Biochemist: The target is a bacterial acetyltransferase of the GNAT family: MEIWEKKGDYLDPKRSNEIERAYIAKLEIEMKNGNCIAWVIEDKESVVASGAVTFISLVPNPSDLSSKVAYLHSMYTEKSYRNKKCAQQIIQKAIGLCASQGVKRIMLNASDAGQPVYQKIGFRSAPDTMRLFIAQV

The starting binder is a nanobody, numbered sequentially along its chain: QVKLEESGGGLVQAGGSLRLSCAASGRTDDIILLGWFRQTPGKERELVAAILTTDGDTHYADSVKGRFTISRDNAKSTVYLQMNSLKPEDTAVYYCAALRFGPVRYYWGPGTQVTVSS

Where do they meet?

Structural biologist: On a mostly helical surface. Everything said here about structures and outcomes comes from computation, not measurement. The binder's Ile32 in CDR1 and Phe101 and Val104 in CDR3 gather around target Ile95. Binder Leu33, Leu47 and His59 meet target Ser100, binder Leu52 covers target Gly96, and the framework's Glu44 forms a salt bridge with target Lys104.

Biochemist: What happens with p.Leu33Phe and p.Phe101Trp in the binder?

Structural biologist: The pair ranks far worse than the start. Leu33 originally lies against target Ala99 and Ser100, and Phe101 against target Gln88, Gln92, Ile95 and Ile121. With both enlarged, the binder cannot be placed reliably. Crowding is plausible, but neither swap can be singled out.

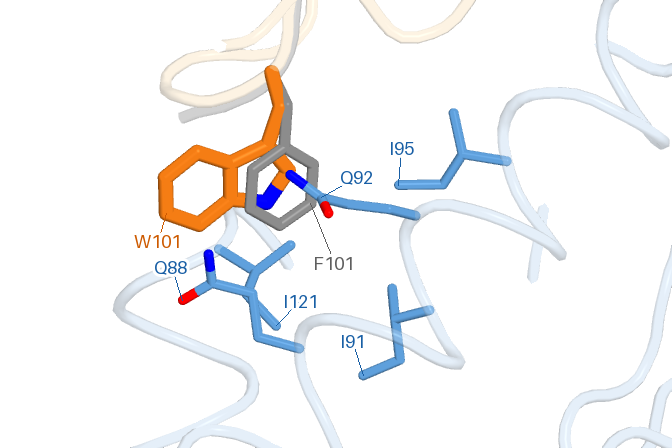
The p.Phe101Trp swap beside target Gln92, Ile95 and Ile121, with the old side chain gray, the new one orange and target residues blue. Only one of the repeated predictions is pictured each time, with dashes for its possible hydrogen bonds; the discussion ignores those that don't recur across predictions.

Biochemist: And p.Asp57Glu with p.His59Asn, in CDR2?

Structural biologist: They come out ahead in the prediction, giving us a new current lead. Position 57 has no stable target contact either way. His59 hydrogen-bonds to target Ser100, whereas Asn59 bonds to that residue's backbone, and binder Ala50 now meets the serine too. The smaller amide may allow a closer fit, though this round doesn't separate the swaps.

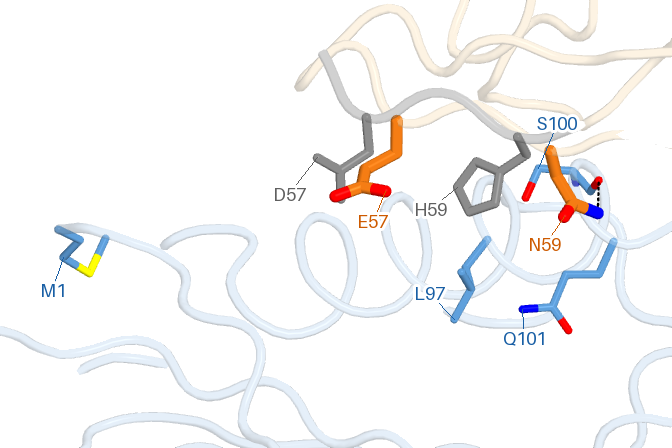
The p.His59Asn and p.Asp57Glu swaps, with target Leu97, Ser100 and Gln101.

Biochemist: How about p.Leu52Arg with p.Pro103Gln?

Structural biologist: That is expected to hurt badly. In the current lead, Leu52 rests on target Gly96 and Ser100, while Pro103 grazes target Lys120 and Ile121. The variant has no dependable docking position. A long charged side chain on a close-fitting surface, a loosened CDR3, or both could be responsible.

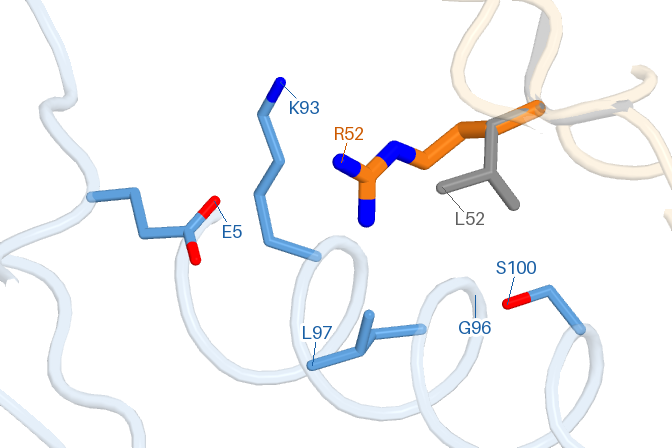
The p.Leu52Arg swap overlaid on the earlier design's pose, near target Lys93, Gly96 and Ser100.

Biochemist: What do p.Asn59Tyr and p.Phe101Gln do?

Structural biologist: They score far below the current lead. Tyr59 touches target Leu97 and Ser100 but lacks the backbone hydrogen bond. Gln101 trades the ring's broad packing for a hydrogen bond to target Gln92. Binder Leu33 and Ala50 also leave target Ser100, and binder Glu44 loses its salt bridge, suggesting that the whole interface shifts.

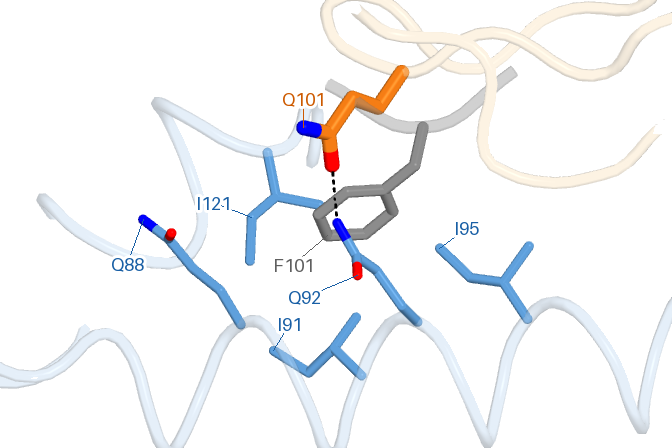
The p.Phe101Gln swap among target Gln88, Gln92, Ile95 and Ile121.

Biochemist: And p.Leu99Ala, in CDR3?

Structural biologist: It ranks far worse. Leu99 only brushes target Ile95 and Ala99, yet with alanine no convincing complex emerges. Those light contacts don't explain the drop; perhaps leucine supports the shape of the loop.

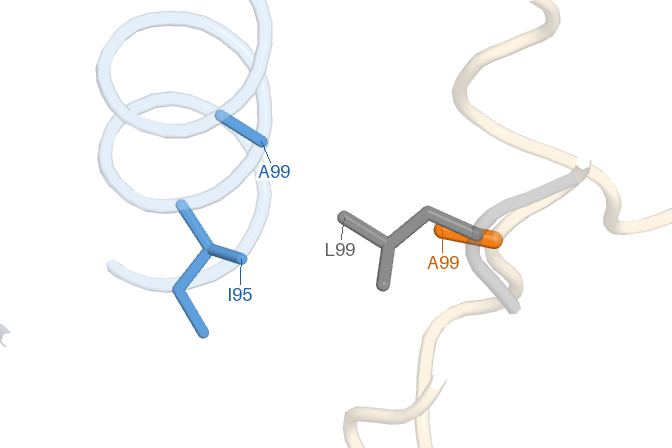
The p.Leu99Ala swap overlaid on the earlier design's pose, with target Ile95 and Ala99.

Biochemist: What about p.Val104Trp?

Structural biologist: It is expected to reduce affinity greatly. Val104 sits against target Ile95 and makes a backbone-to-backbone hydrogen bond with target Ile121. Tryptophan keeps similar contacts, but binder Phe101 loses touch with target Ile95. The larger ring probably displaces its neighbor from their shared patch.

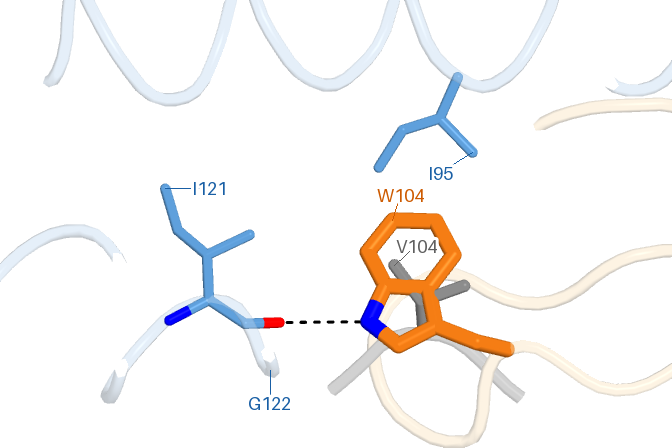
The p.Val104Trp swap near target Ile95, Ile121 and Gly122.

Biochemist: How does p.Ile32Thr fare with p.Phe101Asn?

Structural biologist: The pair falls far behind in the prediction. Ile32 and Phe101 both cover target Gln92 and Ile95, and their smaller, polar replacements leave the binder's placement uncertain. Lost hydrophobic surface is a likely cause, with each swap's share unknown.

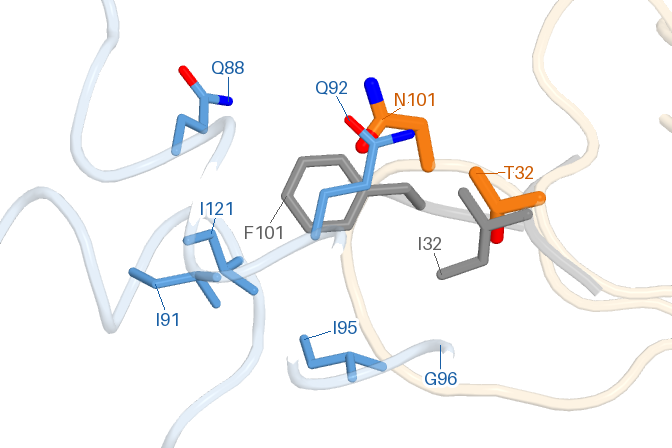
The p.Phe101Asn and p.Ile32Thr swaps overlaid on the earlier design's pose, with target Gln92, Ile95 and Ile121.

Biochemist: And p.Thr54Ser with p.Phe101Met?

Structural biologist: This round ranks worse. Ser54 gains a hydrogen bond to target Lys93, which threonine only skims. Met101 keeps target Gln92, Ile95 and Ile121 but loses Gln88. A flexible chain may fill that patch less well than a ring, although the two effects are entangled.

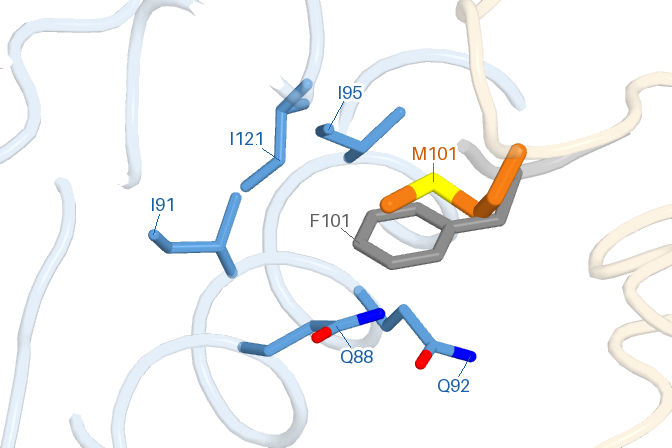
The p.Phe101Met swap with target Gln88, Gln92, Ile95 and Ile121.

Biochemist: What does p.Leu33Phe do alone?

Structural biologist: It scores below the current lead. Phenylalanine meets target Ala99 and Ser100 just as leucine does, so the contacts offer no explanation. The rigid ring may simply fit less comfortably.

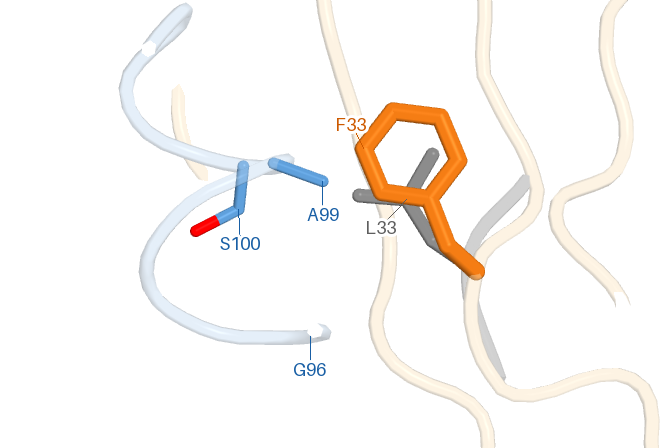
The p.Leu33Phe swap beside target Gly96, Ala99 and Ser100.

Biochemist: How about p.Leu52His?

Structural biologist: A large loss of affinity is expected. Leucine's fit over target Gly96 and Ser100 gives way to a complex too uncertain to interpret. Glycine has no side chain, so it leaves a shallow spot on the helix that may suit leucine better than a polar ring.

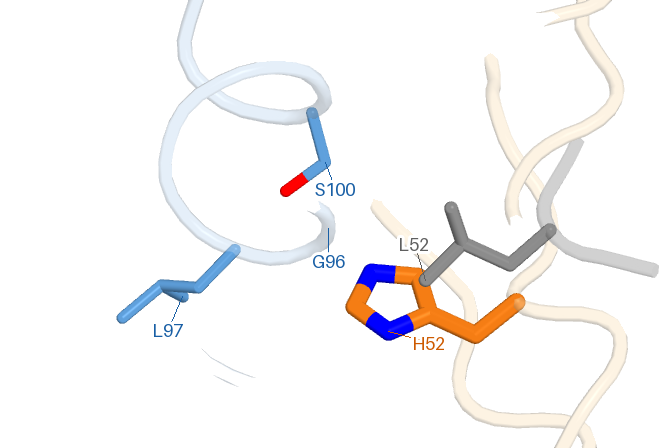
The p.Leu52His swap with target Gly96, Leu97 and Ser100.

Biochemist: And p.Tyr106Leu, in CDR3?

Structural biologist: That comes out behind in the prediction. Tyr106 lightly touches target Ala99, whereas leucine finds no lasting partner. Binder Leu47 gains contact with target Gln101, evidently without compensating. The tyrosine may help position CDR3.

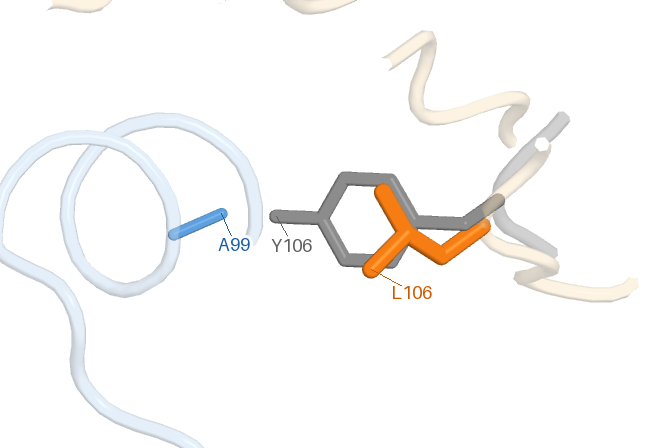
The p.Tyr106Leu swap with target Ala99.

Biochemist: What about p.Thr54Asp?

Structural biologist: It is expected to enhance affinity, and it joins the current lead. Where threonine hardly reaches target Lys93, aspartate lies against it and forms a salt bridge. Binder Leu47 also picks up target Gly102. Pairing a negative carboxylate with the positive lysine is the likely benefit.

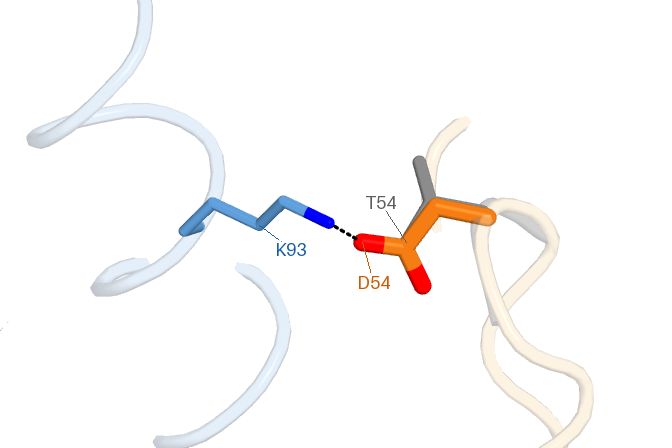
The p.Thr54Asp swap with target Lys93.

Biochemist: How does p.Leu52Tyr fare?

Structural biologist: It ranks far worse. Leucine's seat on target Gly96 and Ser100 is again replaced by no trustworthy arrangement. Taken with histidine, this suggests too little room for a ring against the helix.

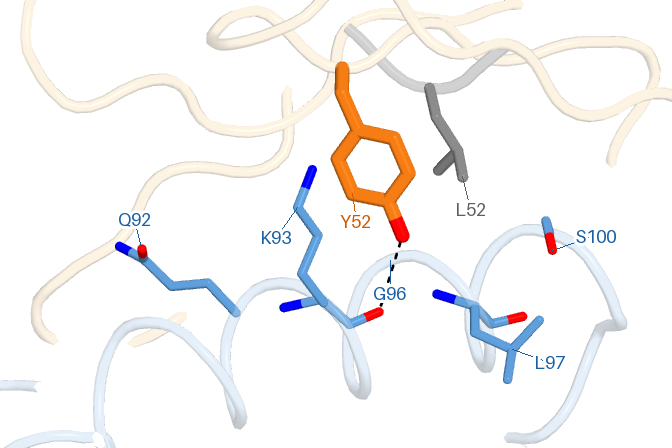
The p.Leu52Tyr swap near target Lys93, Gly96 and Ser100.

Biochemist: And p.Leu52Met?

Structural biologist: This is expected to hurt, though less than the rings. Methionine stays on target Gly96 but loses Ser100. Being nonpolar seems insufficient here; leucine's branched shape probably matters too.

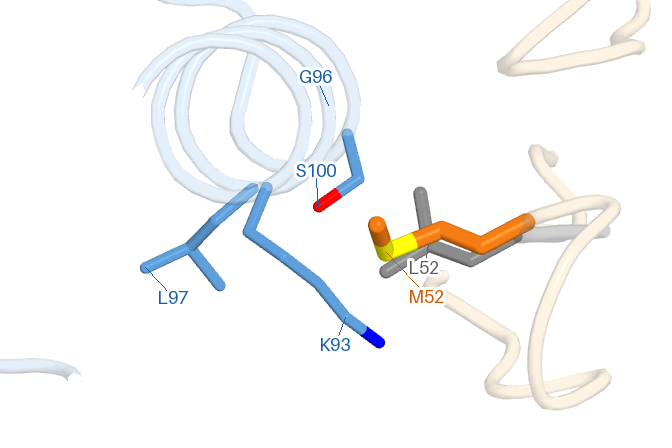
The p.Leu52Met swap beside target Gly96, Leu97 and Ser100.

Biochemist: What does p.Phe101Gln do by itself?

Structural biologist: It scores far below the current lead. There, Phe101 spans target Gln88, Ile91, Gln92, Ile95 and Ile121. Glutamine retains only Gln92, and binder Val104 loses its backbone bond to target Ile121. The ring apparently both covers the isoleucines and steadies the neighboring stretch of loop.

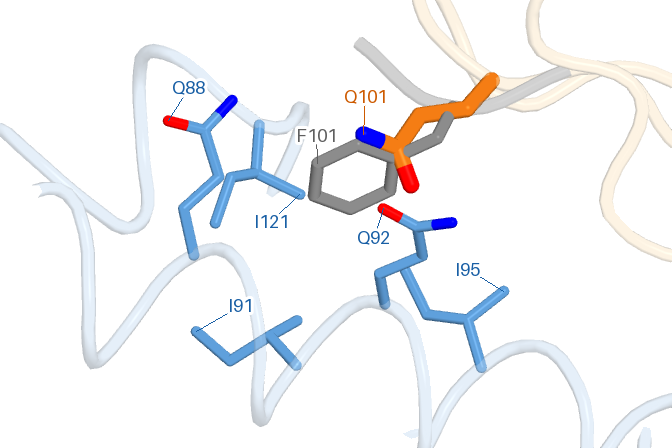
The p.Phe101Gln swap with target Ile91, Gln92, Ile95 and Ile121.

Biochemist: And p.Phe101Lys?

Structural biologist: It ranks worse than the current lead. Lysine leans on and hydrogen-bonds to target Gln92 but gives up the ring's other contacts, while binder Ile32 loses target Ile95. A polar bond seems a poor trade for that hydrophobic coverage.

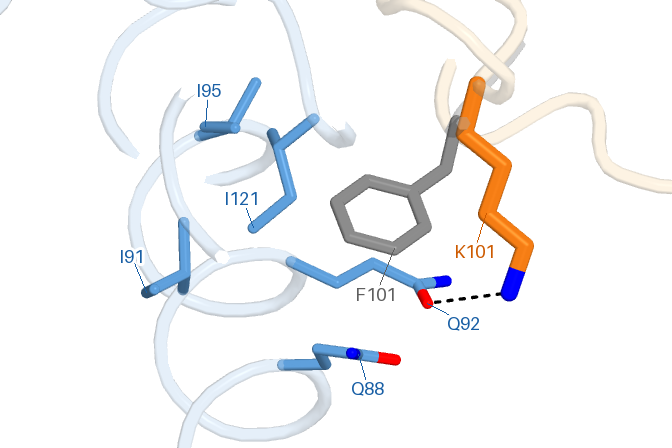
The p.Phe101Lys swap among target Gln92, Ile95 and Ile121.

Biochemist: What about p.Gly102Leu?

Structural biologist: It scores above the current lead and is carried forward. The binder's Gly102 has no persistent contact, whereas leucine reaches from CDR3 to target Lys120 and Ile121. It probably extends the hydrophobic patch beside binder Phe101, since even lysine offers a nonpolar stem.

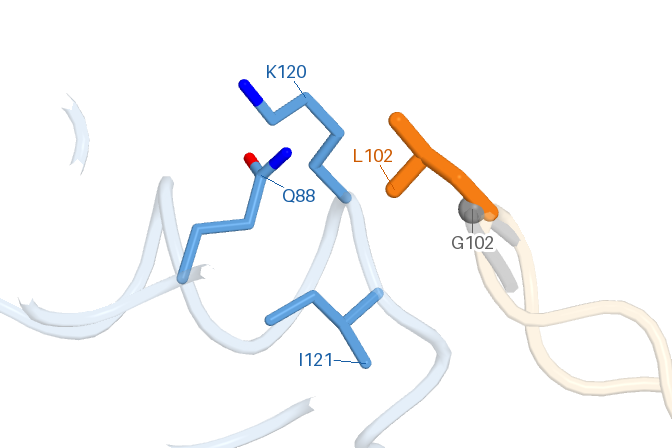
The p.Gly102Leu swap with target Gln88, Lys120 and Ile121.

Biochemist: And p.Pro103Ile?

Structural biologist: The prediction puts it far behind. Pro103 makes only glancing contact with target Lys120 and Ile121, yet the isoleucine variant cannot be docked with confidence. Proline restricts the backbone, so its role may be to hold the CDR3 turn.

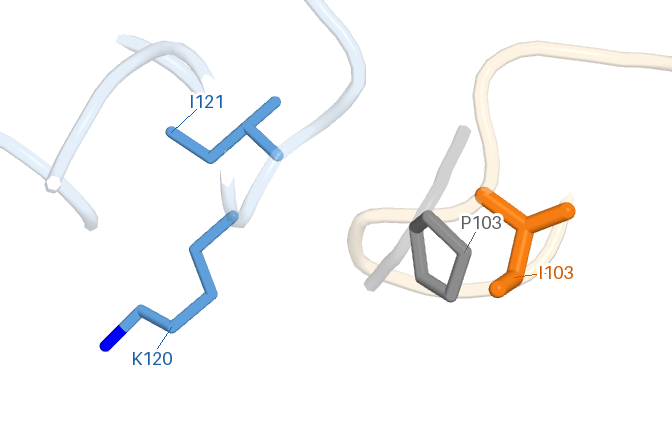
The p.Pro103Ile swap overlaid on the earlier design's pose, with target Lys120 and Ile121.

Biochemist: Which design is best overall?

Structural biologist: The one carrying p.Thr54Asp, p.Asp57Glu, p.His59Asn and p.Gly102Leu. It ranks far better than the start, and its interface is predicted with moderate confidence. Its sequence is: QVKLEESGGGLVQAGGSLRLSCAASGRTDDIILLGWFRQTPGKERELVAAILTDDGETNYADSVKGRFTISRDNAKSTVYLQMNSLKPEDTAVYYCAALRFLPVRYYWGPGTQVTVSS

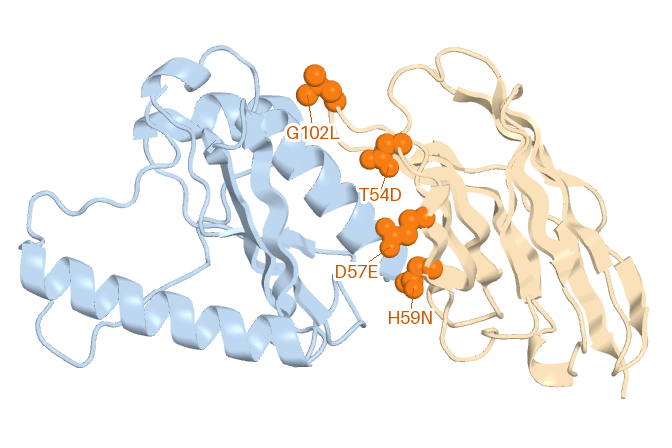
The whole final complex, with the target pale blue, the binder pale orange and side chains that differ from the start as orange spheres.

Biochemist: So what does this target want from a binder?

Structural biologist: The predictions favor hydrophobic coverage of target Ile91, Ile95 and Ile121, supplied together by the binder's Phe101, Leu102 and compact Val104. They favor leucines at binder positions 33 and 52, against the small target residues Gly96, Ala99 and Ser100. Around these, acidic side chains meet lysines: binder Asp54 with target Lys93, and the unchanged binder Glu44 with target Lys104. Binder Asn59 suits the backbone of target Ser100, although its gain appears only together with binder Glu57.

On the binder, the predictions argue against polar or charged replacements at 101, rings at 33 or 52, and tryptophan's bulk at 104. They also favor keeping Leu99, Pro103 and Tyr106, which touch the target only lightly but may shape the loop that carries much of the interface.